Engineer: The target is a cation transporter, or possibly one domain of it: MPYSTIHDLPEPVRHVLPEHAQEIFKAAFNSAYSEYGSESTAMRVAWAAVKKKYMKNTEGHWVIHTQPKK

The starting antibody Fv is: VH: EVQLVESGGDLVKPGGSLKLSCAASGFTFSDYNMSWVRQTPDKRLEWVATINAIRGPTYYPDTVKGRFTISRDNAKNTLYLQMSSLKSEDTAMYYCTRIGSLGKPSSFAMDYWGQGTSVTVSS VL: NIMMTQSPSSLAVSAGEKVTMNCKSSQSLLDDEGVFNFLAWYQQKPGQSPKLLIYWGYIRQSGVPDRFTGSGSGTDFTLTISSVQTEDLAVYYCHQYLNDDNRTFGGGTKLEIK

Predicted structure:
Amino acid sequence: MPYSTIHDLPEPVRHVLPEHAQEIFKAAFNSAYSEYGSESTAMRVAWAAVKKKYMKNTEGHWVIHTQPKK
Amino acid sequence: EVQLVESGGDLVKPGGSLKLSCAASGFTFSDYNMSWVRQTPDKRLEWVATINAIRGPTYYPDTVKGRFTISRDNAKNTLYLQMSSLKSEDTAMYYCTRIGSLGKPSSFAMDYWGQGTSVTVSS
Amino acid sequence: NIMMTQSPSSLAVSAGEKVTMNCKSSQSLLDDEGVFNFLAWYQQKPGQSPKLLIYWGYIRQSGVPDRFTGSGSGTDFTLTISSVQTEDLAVYYCHQYLNDDNRTFGGGTKLEIK
């Protein structure tokens, strides 16, 4: 398991994501890394999981979706 | 203490073959993605191969694809590079490297390097 | 392949001086979300293997003195040594690791101490 807690996440991620999104990132990254062994693949899967609930606003901050996503 | 010790470098003729080994210690070898990087006589660094820990995918630049094979034996904590169809431009110091994918910090970069083993391809 | 270009190829300075060296990539090294720069700096002292100094563009590896600073983003990156020490004599390489199948190094900047 690369990351035991959200405090173990890389600084760039911790800087831009709220705590709930960090938990999503951590869980998805750890799961994908255990399956694929690829850093870049795990990174992409983790961001995809975050984007199911969060979006980057025009100021570069990650906030919960303001529009329905189907 | 993380240690990577390469061996098997030699003088070989063009068209020849050579197998390099890297003995790993001080970390759980089977958990880490590993790479070979070479340094040519003009001091340029070139990535040569990567093998992932999980499921074992391998990656190569076009310059060595089809001629070099990276492999690992997790029971022996050993990384290998099988080189064939060697050319003079393969002359280099070959380094075993670990990709820092786990723990804190997870850099995804080559965080530990061995001392290298020298390969010379000459007539 | 992502081309990595370093400048200058060499420089010489006196101990205590500030040094800046540059690395340019032919493609952006940012991840899809613009959060990570997949750029590392390595130091290789004479007769030694390369050592990781900086990763993700700006984060110092454990044990690296705080006089080493990585900066920049996207395609343009800088390594700065705020007050050069005699033990900093080395060749410095930038390295991109954006994708699994494409990992390239710059040509190096040789730093000499007068």
């Amino acid at each position: 398991m690369p990351y035991s807690t959200i405090h173990d996440l890389p600084e760039p991620v911790r800087h831009v994501l709220p705590e709930h999104a960090q938990e999503i990132f951590k869980a998805a990254f750890n799961s994908a890394y255990s399956e694929y062994g690829s850093e870049s693949t795990a990174m992409r899967v983790a961001w995809a999981a975050v984007k199911k609930k969060y979006m980057k606003n025009t100021e570069g901050h990650w906030v919960i979706h303001t529009q329905p996503k189907k | 203490e993380v240690q990577l010790v390469e061996s098997g470098g030699d003088l070989v003729k063009p068209g020849g073959s050579l197998k390099l080994s890297c003995a790993a210690s001080g970390f759980t070898f089977s958990d880490y993605n590993m790479s070979w990087v070479r340094q040519t006589p003009d001091k340029r660094l070139e990535w040569v191969a990567t093998i992932n820990a999980i499921r074992g995918p391998t990656y190569y630049p076009d310059t060595v694809k089809g001629r070099f094979t990276i492999s690992r034996d997790n029971a022996k904590n050993t990384l290998y590079l099988q080189m064939s169809s060697l050319k003079s431009e393969d002359t280099a110091m070959y380094y075993c490297t670990r990709i820092g994918s786990l723990g804190k910090p997870s850099s995804f970069a080559m965080d530990y390097w061995g001392q290298g083993t020298s390969v010379t391809v000459s007539s | 392949n992502i081309m990595m270009t370093q400048s200058p190829s060499s420089l010489a300075v006196s101990a205590g001086e500030k040094v800046t060296m540059n690395c340019k990539s032919s493609q952006s090294l940012l991840d899809d979300e613009g959060v990570f720069n997949f750029l590392a700096w390595y130091q290789q002292k004479p007769g030694q293997s390369p050592k990781l100094l900086i990763y993700w563009g700006y984060i110092r590896q454990s044990g690296v003195p705080d006089r080493f600073t990585g900066s920049g983003s996207g395609t343009d990156f800088t390594l700065t040594i705020s007050s050069v020490q005699t033990e900093d004599l080395a060749v410095y390489y930038c390295h991109q690791y954006l994708n699994d199948d494409n990992r390239t190094f710059g040509g190096g900047t040789k730093l000499e101490i007068k």

Where does it sit?

Analyst: Every structure and outcome here is a model's prediction, and none is a measurement. Numbering is sequential along each chain; binder residues carry HC (heavy chain) or LC (light chain), and the rest are the target's. The site is mostly helical. HC loops cover Tyr33, Gly37 and Glu39, while the first LC loop lies over Pro12, Met43, Trp47 and Lys51.

Engineer: What does HC Ile54→Lys do?

Analyst: It is predicted to improve binding and becomes the parent. In CDR-H2, isoleucine rests against Tyr33, Ser34 and Gly37, whereas lysine has no lasting contact. Nearby hydrogen bonds disappear, but HC Phe108 gains Pro2, Tyr3 and Tyr33, so the benefit may be indirect.

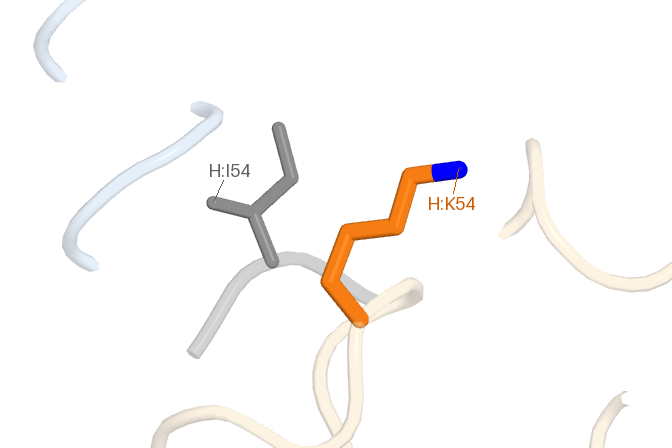
HC Ile54→Lys has no target residue near enough to draw; close-ups show old side chains gray, new ones orange and target residues blue. These views use one predicted model apiece and draw its polar contacts as dashes; the discussion ignores those that don't recur across predictions.

Engineer: And LC Gly34→Glu?

Analyst: That ranks lower than the parent. Neither residue holds a steady target contact from this CDR-L1 position. Glycine may allow a backbone shape that other residues find costly.

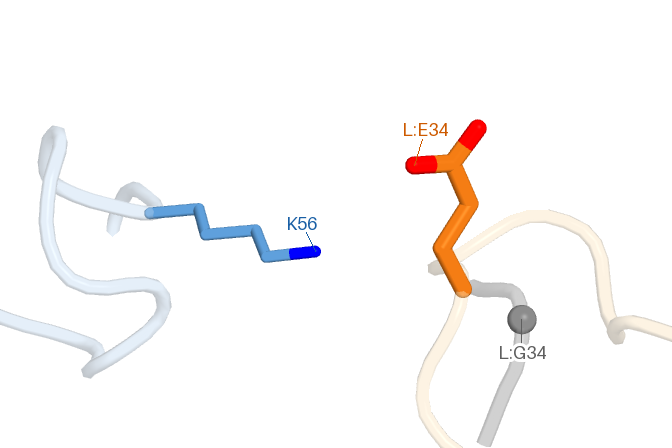
LC Gly34→Glu beside Lys56.

Engineer: How does HC Pro105→Tyr fare?

Analyst: It is predicted to impair binding. This CDR-H3 proline lies against Pro10, while tyrosine finds no stable partner, and the HC Lys104 salt bridge to Asp8 breaks. Proline's rigid ring may position the loop for both.

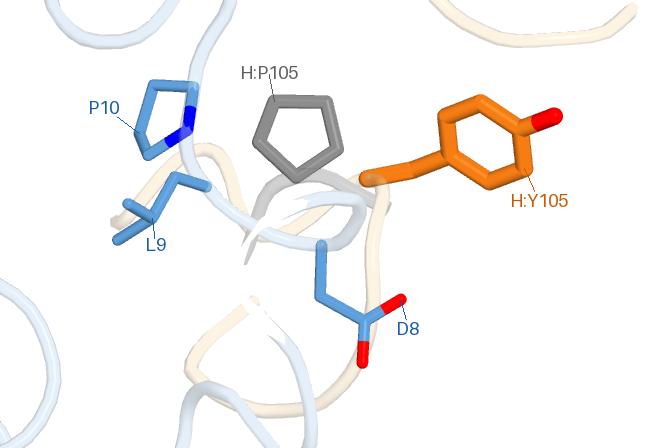
HC Pro105→Tyr with Asp8, Leu9 and Pro10.

Engineer: What about HC Asn33→Thr?

Analyst: This mutation is predicted to boost binding and is carried forward. Asparagine in CDR-H1 hydrogen-bonds to Tyr33 and the Gly37 backbone; threonine's hydroxyl bonds to Glu39 instead. The pose shifts, giving HC Asp31 a backbone bond to Tyr33, though the Asp8 salt bridge and some HC Phe108 packing go. A short donor plausibly suits the carboxylate.

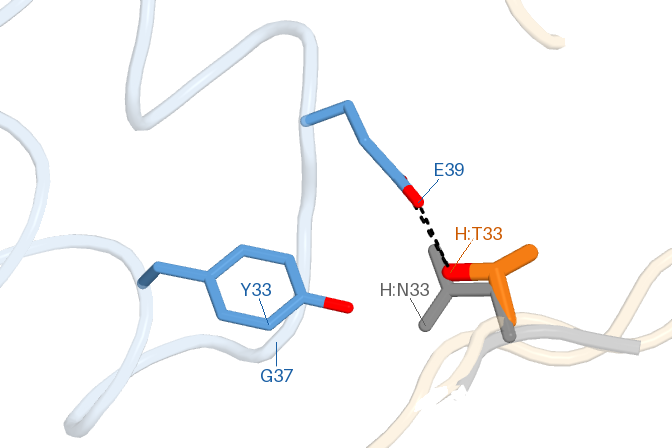
HC Asn33→Thr with Tyr33, Gly37 and Glu39.

Engineer: Suppose HC Asn52→His, HC Leu102→Thr and LC Asp31→Asn come together?

Analyst: The variant scores above the parent and replaces it. Histidine keeps asparagine's contact with Ser38 but not Gly37. Threonine meets Pro2 and Tyr33 as leucine does, and LC position 31 still only grazes Trp47. The Asp8 salt bridge returns, and LC Phe36 gains Trp47. No single mutation can take the credit.

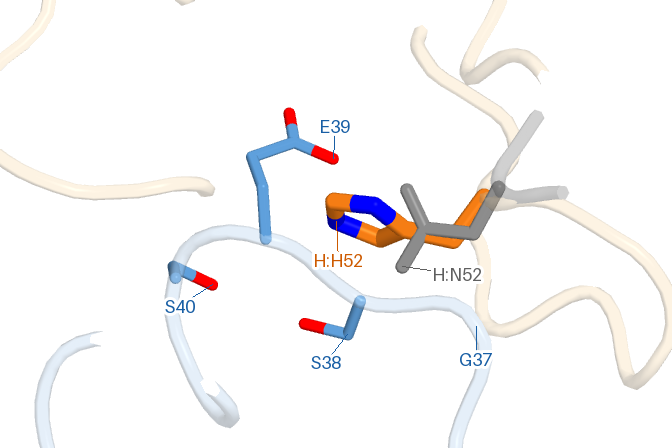
HC Asn52→His with Gly37, Ser38, Glu39 and Ser40.

Engineer: And HC Ala53→Thr?

Analyst: It is predicted to be tolerated, without gain, so the parent stays. Alanine's packing against Gly37 goes, but their backbone hydrogen bond, which needs no particular side chain, survives.

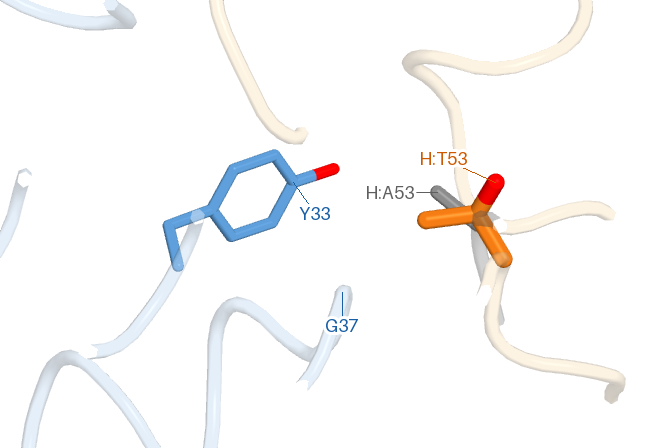
HC Ala53→Thr with Tyr33 and Gly37.

Engineer: What happens with LC Glu33→Lys?

Analyst: It is predicted to be severely damaging. Glutamate lies against Trp47, Lys51 and Trp62, forms a salt bridge with Lys51 and bonds through its backbone to Lys56. With lysine, no reliable pose emerges, plausibly because a positive charge now faces Lys51.

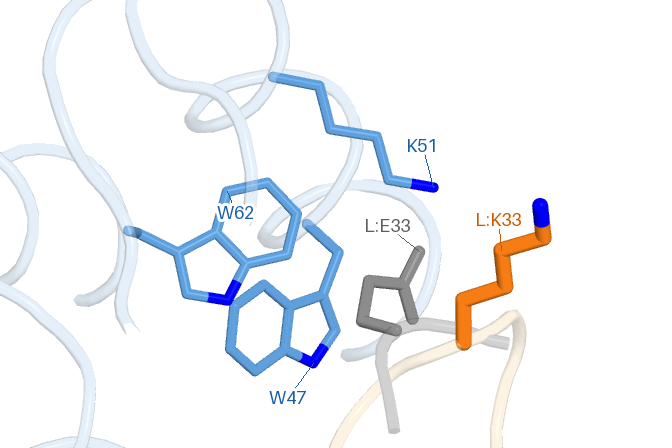
LC Glu33→Lys with Trp47, Lys51 and Trp62.

Engineer: How about HC Ser101→Ile?

Analyst: It ranks level with the parent and is not kept. Isoleucine retains serine's packing on Tyr33 and Glu39 but cannot hydrogen-bond to Glu39. A new salt bridge from LC Arg103 to Glu39 may compensate.

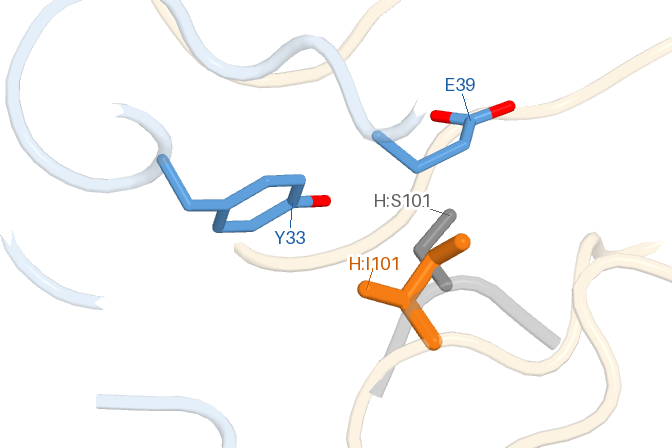
HC Ser101→Ile with Tyr33 and Glu39.

Engineer: And LC Arg103→Lys?

Analyst: Predicted binding is essentially unchanged, as is the parent. This CDR-L3 arginine only brushes Glu39; lysine keeps the charge without steady contact, so little seems at stake.

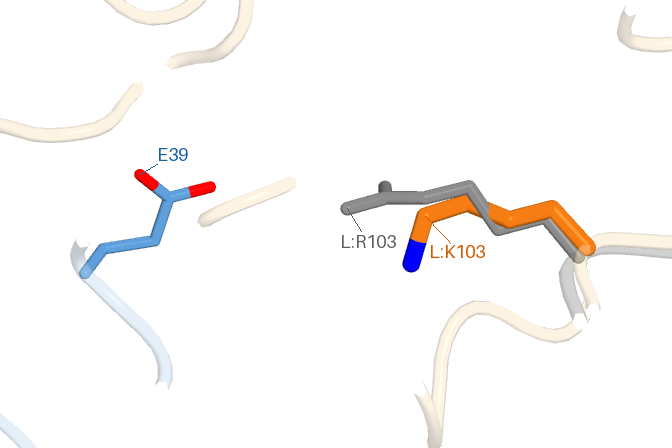
LC Arg103→Lys near Glu39.

Engineer: What does LC Glu33→Asp give?

Analyst: It scores far below the parent. The Lys51 salt bridge, Lys56 backbone bond and Trp47 contact persist, but the shorter side chain no longer packs against Lys51 or Trp62. Reach appears to matter as well as charge.

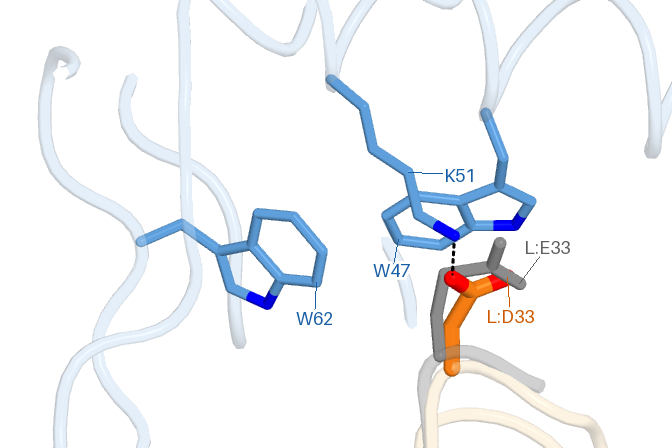
LC Glu33→Asp with Trp47, Lys51 and Trp62.

Engineer: And LC Phe36→His?

Analyst: It is predicted to diminish binding sharply. Phenylalanine covers Pro10, Pro12, Val13, Met43 and Trp47. Histidine adds a hydrogen bond to Trp47 but loses Pro10 and Val13, and some HC packing slips too. A smaller, polar ring probably suits this hydrophobic patch poorly.

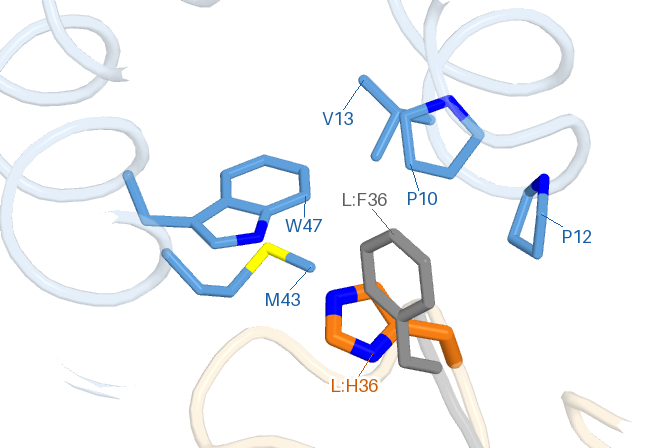
LC Phe36→His with Pro10, Pro12, Val13, Met43 and Trp47.

Engineer: What about LC Gly34→Leu?

Analyst: That ranks far lower. Both residues merely skim Lys56, so contacts don't explain it. As with glutamate here, the loop may need glycine's backbone freedom.

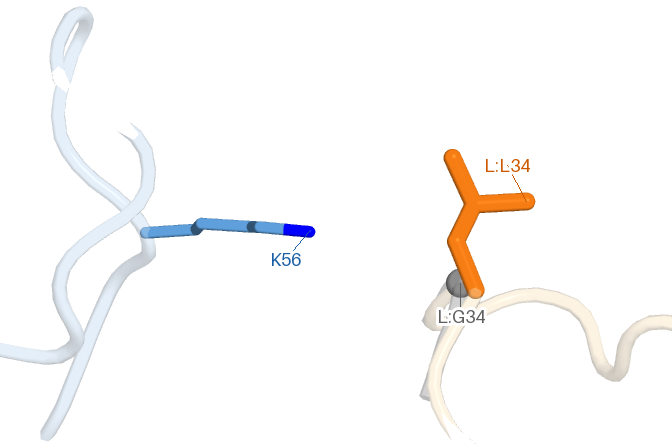
LC Gly34→Leu beside Lys56.

Engineer: How does HC Ser101→Asn compare?

Analyst: It is predicted to be neutral, leaving the parent in place. Asparagine still touches Glu39 but hydrogen-bonds to Tyr33 instead, apparently an even trade.

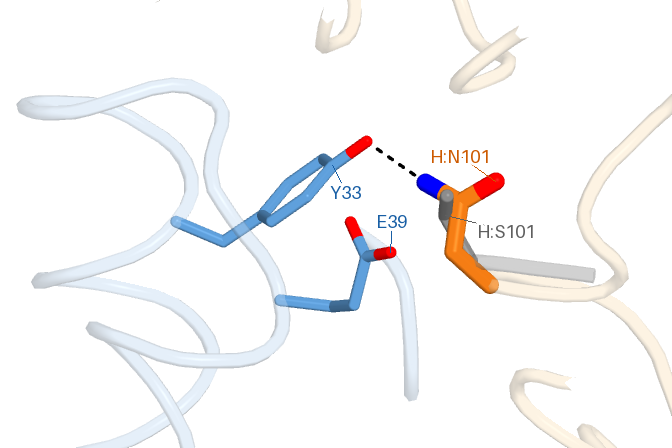
HC Ser101→Asn with Tyr33 and Glu39.

Engineer: What if HC His52→Asn, HC Arg55→Lys and HC Phe108→Leu are combined?

Analyst: Together they are predicted to impair binding greatly. Asparagine trades Ser38 packing for a bond to the Gly37 backbone, and lysine drops arginine's salt bridge with Glu35. Leucine keeps Glu39 but loses the aromatic ring's contacts with Phe29 and Met43. HC Ala53 also lets go of Gly37. Lost hydrophobic packing is a plausible cause, but no mutation is isolated.

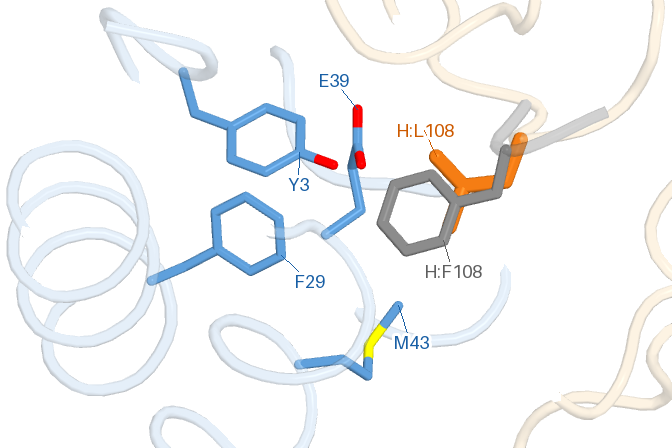
HC Phe108→Leu with Tyr3, Phe29, Glu39 and Met43.

Engineer: And HC Ser101→Glu?

Analyst: This variant scores below the parent. Glutamate keeps the packing and hydrogen-bonds to Tyr33, but replaces serine's bond to Glu39 with a neighbouring negative charge. Since isoleucine and asparagine are tolerated, repulsion is a likelier cause than size.

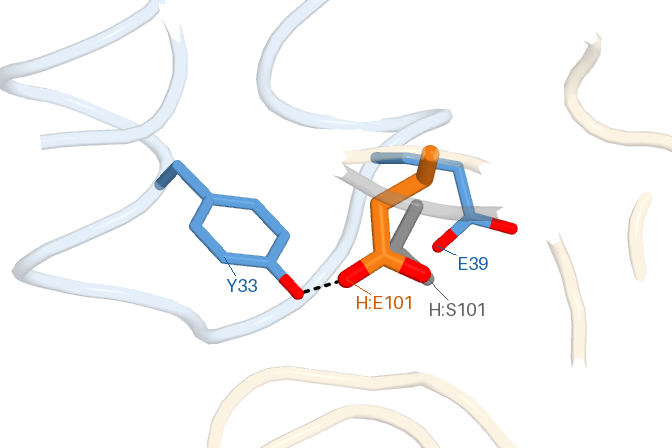
HC Ser101→Glu with Tyr33 and Glu39.

Engineer: What about HC Ser106→Tyr with LC Gly34→Tyr and LC Tyr58→Met?

Analyst: The combination is predicted to be highly damaging. In the parent, the serine packs against and hydrogen-bonds to Tyr3, the glycine grazes Lys56, and the CDR-L2 tyrosine lightly touches Glu11 and Pro12. The variant has no dependable pose. Earlier results make the glycine's loss a suspect, but blame cannot be assigned.

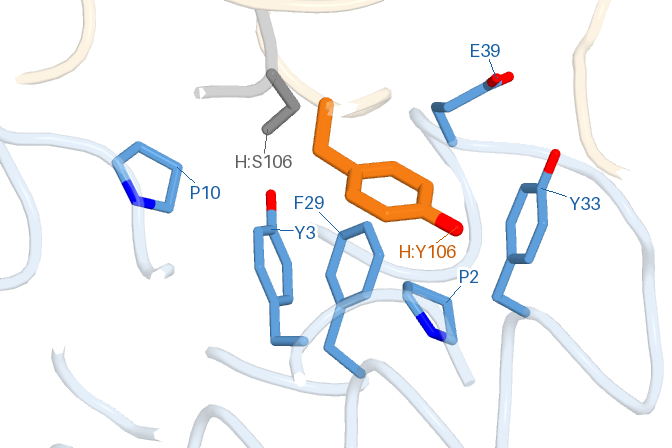
HC Ser106→Tyr with Pro2, Tyr3, Pro10, Phe29, Tyr33 and Glu39.

Engineer: And HC His52→Lys?

Analyst: It ranks about even and is not adopted. Lysine keeps the Ser38 contact and adds a salt bridge to Glu39. LC Asp100 also ends up near Glu39, and that repulsion may offset the gain.

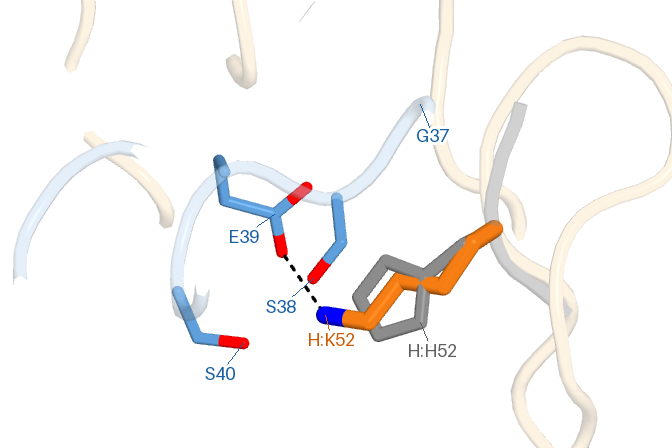
HC His52→Lys with Gly37, Ser38, Glu39 and Ser40.

Engineer: Which design comes out best overall?

Analyst: The one carrying HC Asn33→Thr, HC Asn52→His, HC Ile54→Lys, HC Leu102→Thr and LC Asp31→Asn. It ranks far above the start, with a confidently predicted interface.

Its sequence is: VH: EVQLVESGGDLVKPGGSLKLSCAASGFTFSDYTMSWVRQTPDKRLEWVATIHAKRGPTYYPDTVKGRFTISRDNAKNTLYLQMSSLKSEDTAMYYCTRIGSTGKPSSFAMDYWGQGTSVTVSS VL: NIMMTQSPSSLAVSAGEKVTMNCKSSQSLLNDEGVFNFLAWYQQKPGQSPKLLIYWGYIRQSGVPDRFTGSGSGTDFTLTISSVQTEDLAVYYCHQYLNDDNRTFGGGTKLEIK

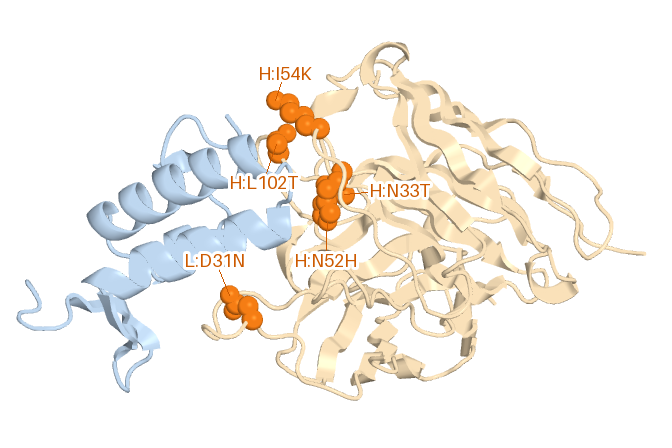
The whole final complex, with the target pale blue, the binder pale orange and side chains that differ from the start as orange spheres.

Engineer: So what does this target want from a binder?

Analyst: In CDR-L1, the predictions favor glutamate at LC position 33, long enough to lie along Lys51 and Trp62 and charged to pair with Lys51. They favor glycine at LC 34 and phenylalanine at LC 36, over the hydrophobic patch running from Pro10 to Trp47.

Around Glu39, they favor threonine as a short donor at HC 33 and an uncharged residue at HC 101. Lysine is preferred to isoleucine at HC 54, and proline to tyrosine at HC 105. HC Phe108 against Phe29 and Met43, HC Arg55 pairing with Glu35 and HC Ser106 bonding to Tyr3 look worth keeping, though each is changed only alongside other mutations.

The predictions argue against shortening LC Glu33 or reversing its charge, replacing LC Gly34, putting a polar ring at LC 36, or placing an acid at HC 101 beside Glu39.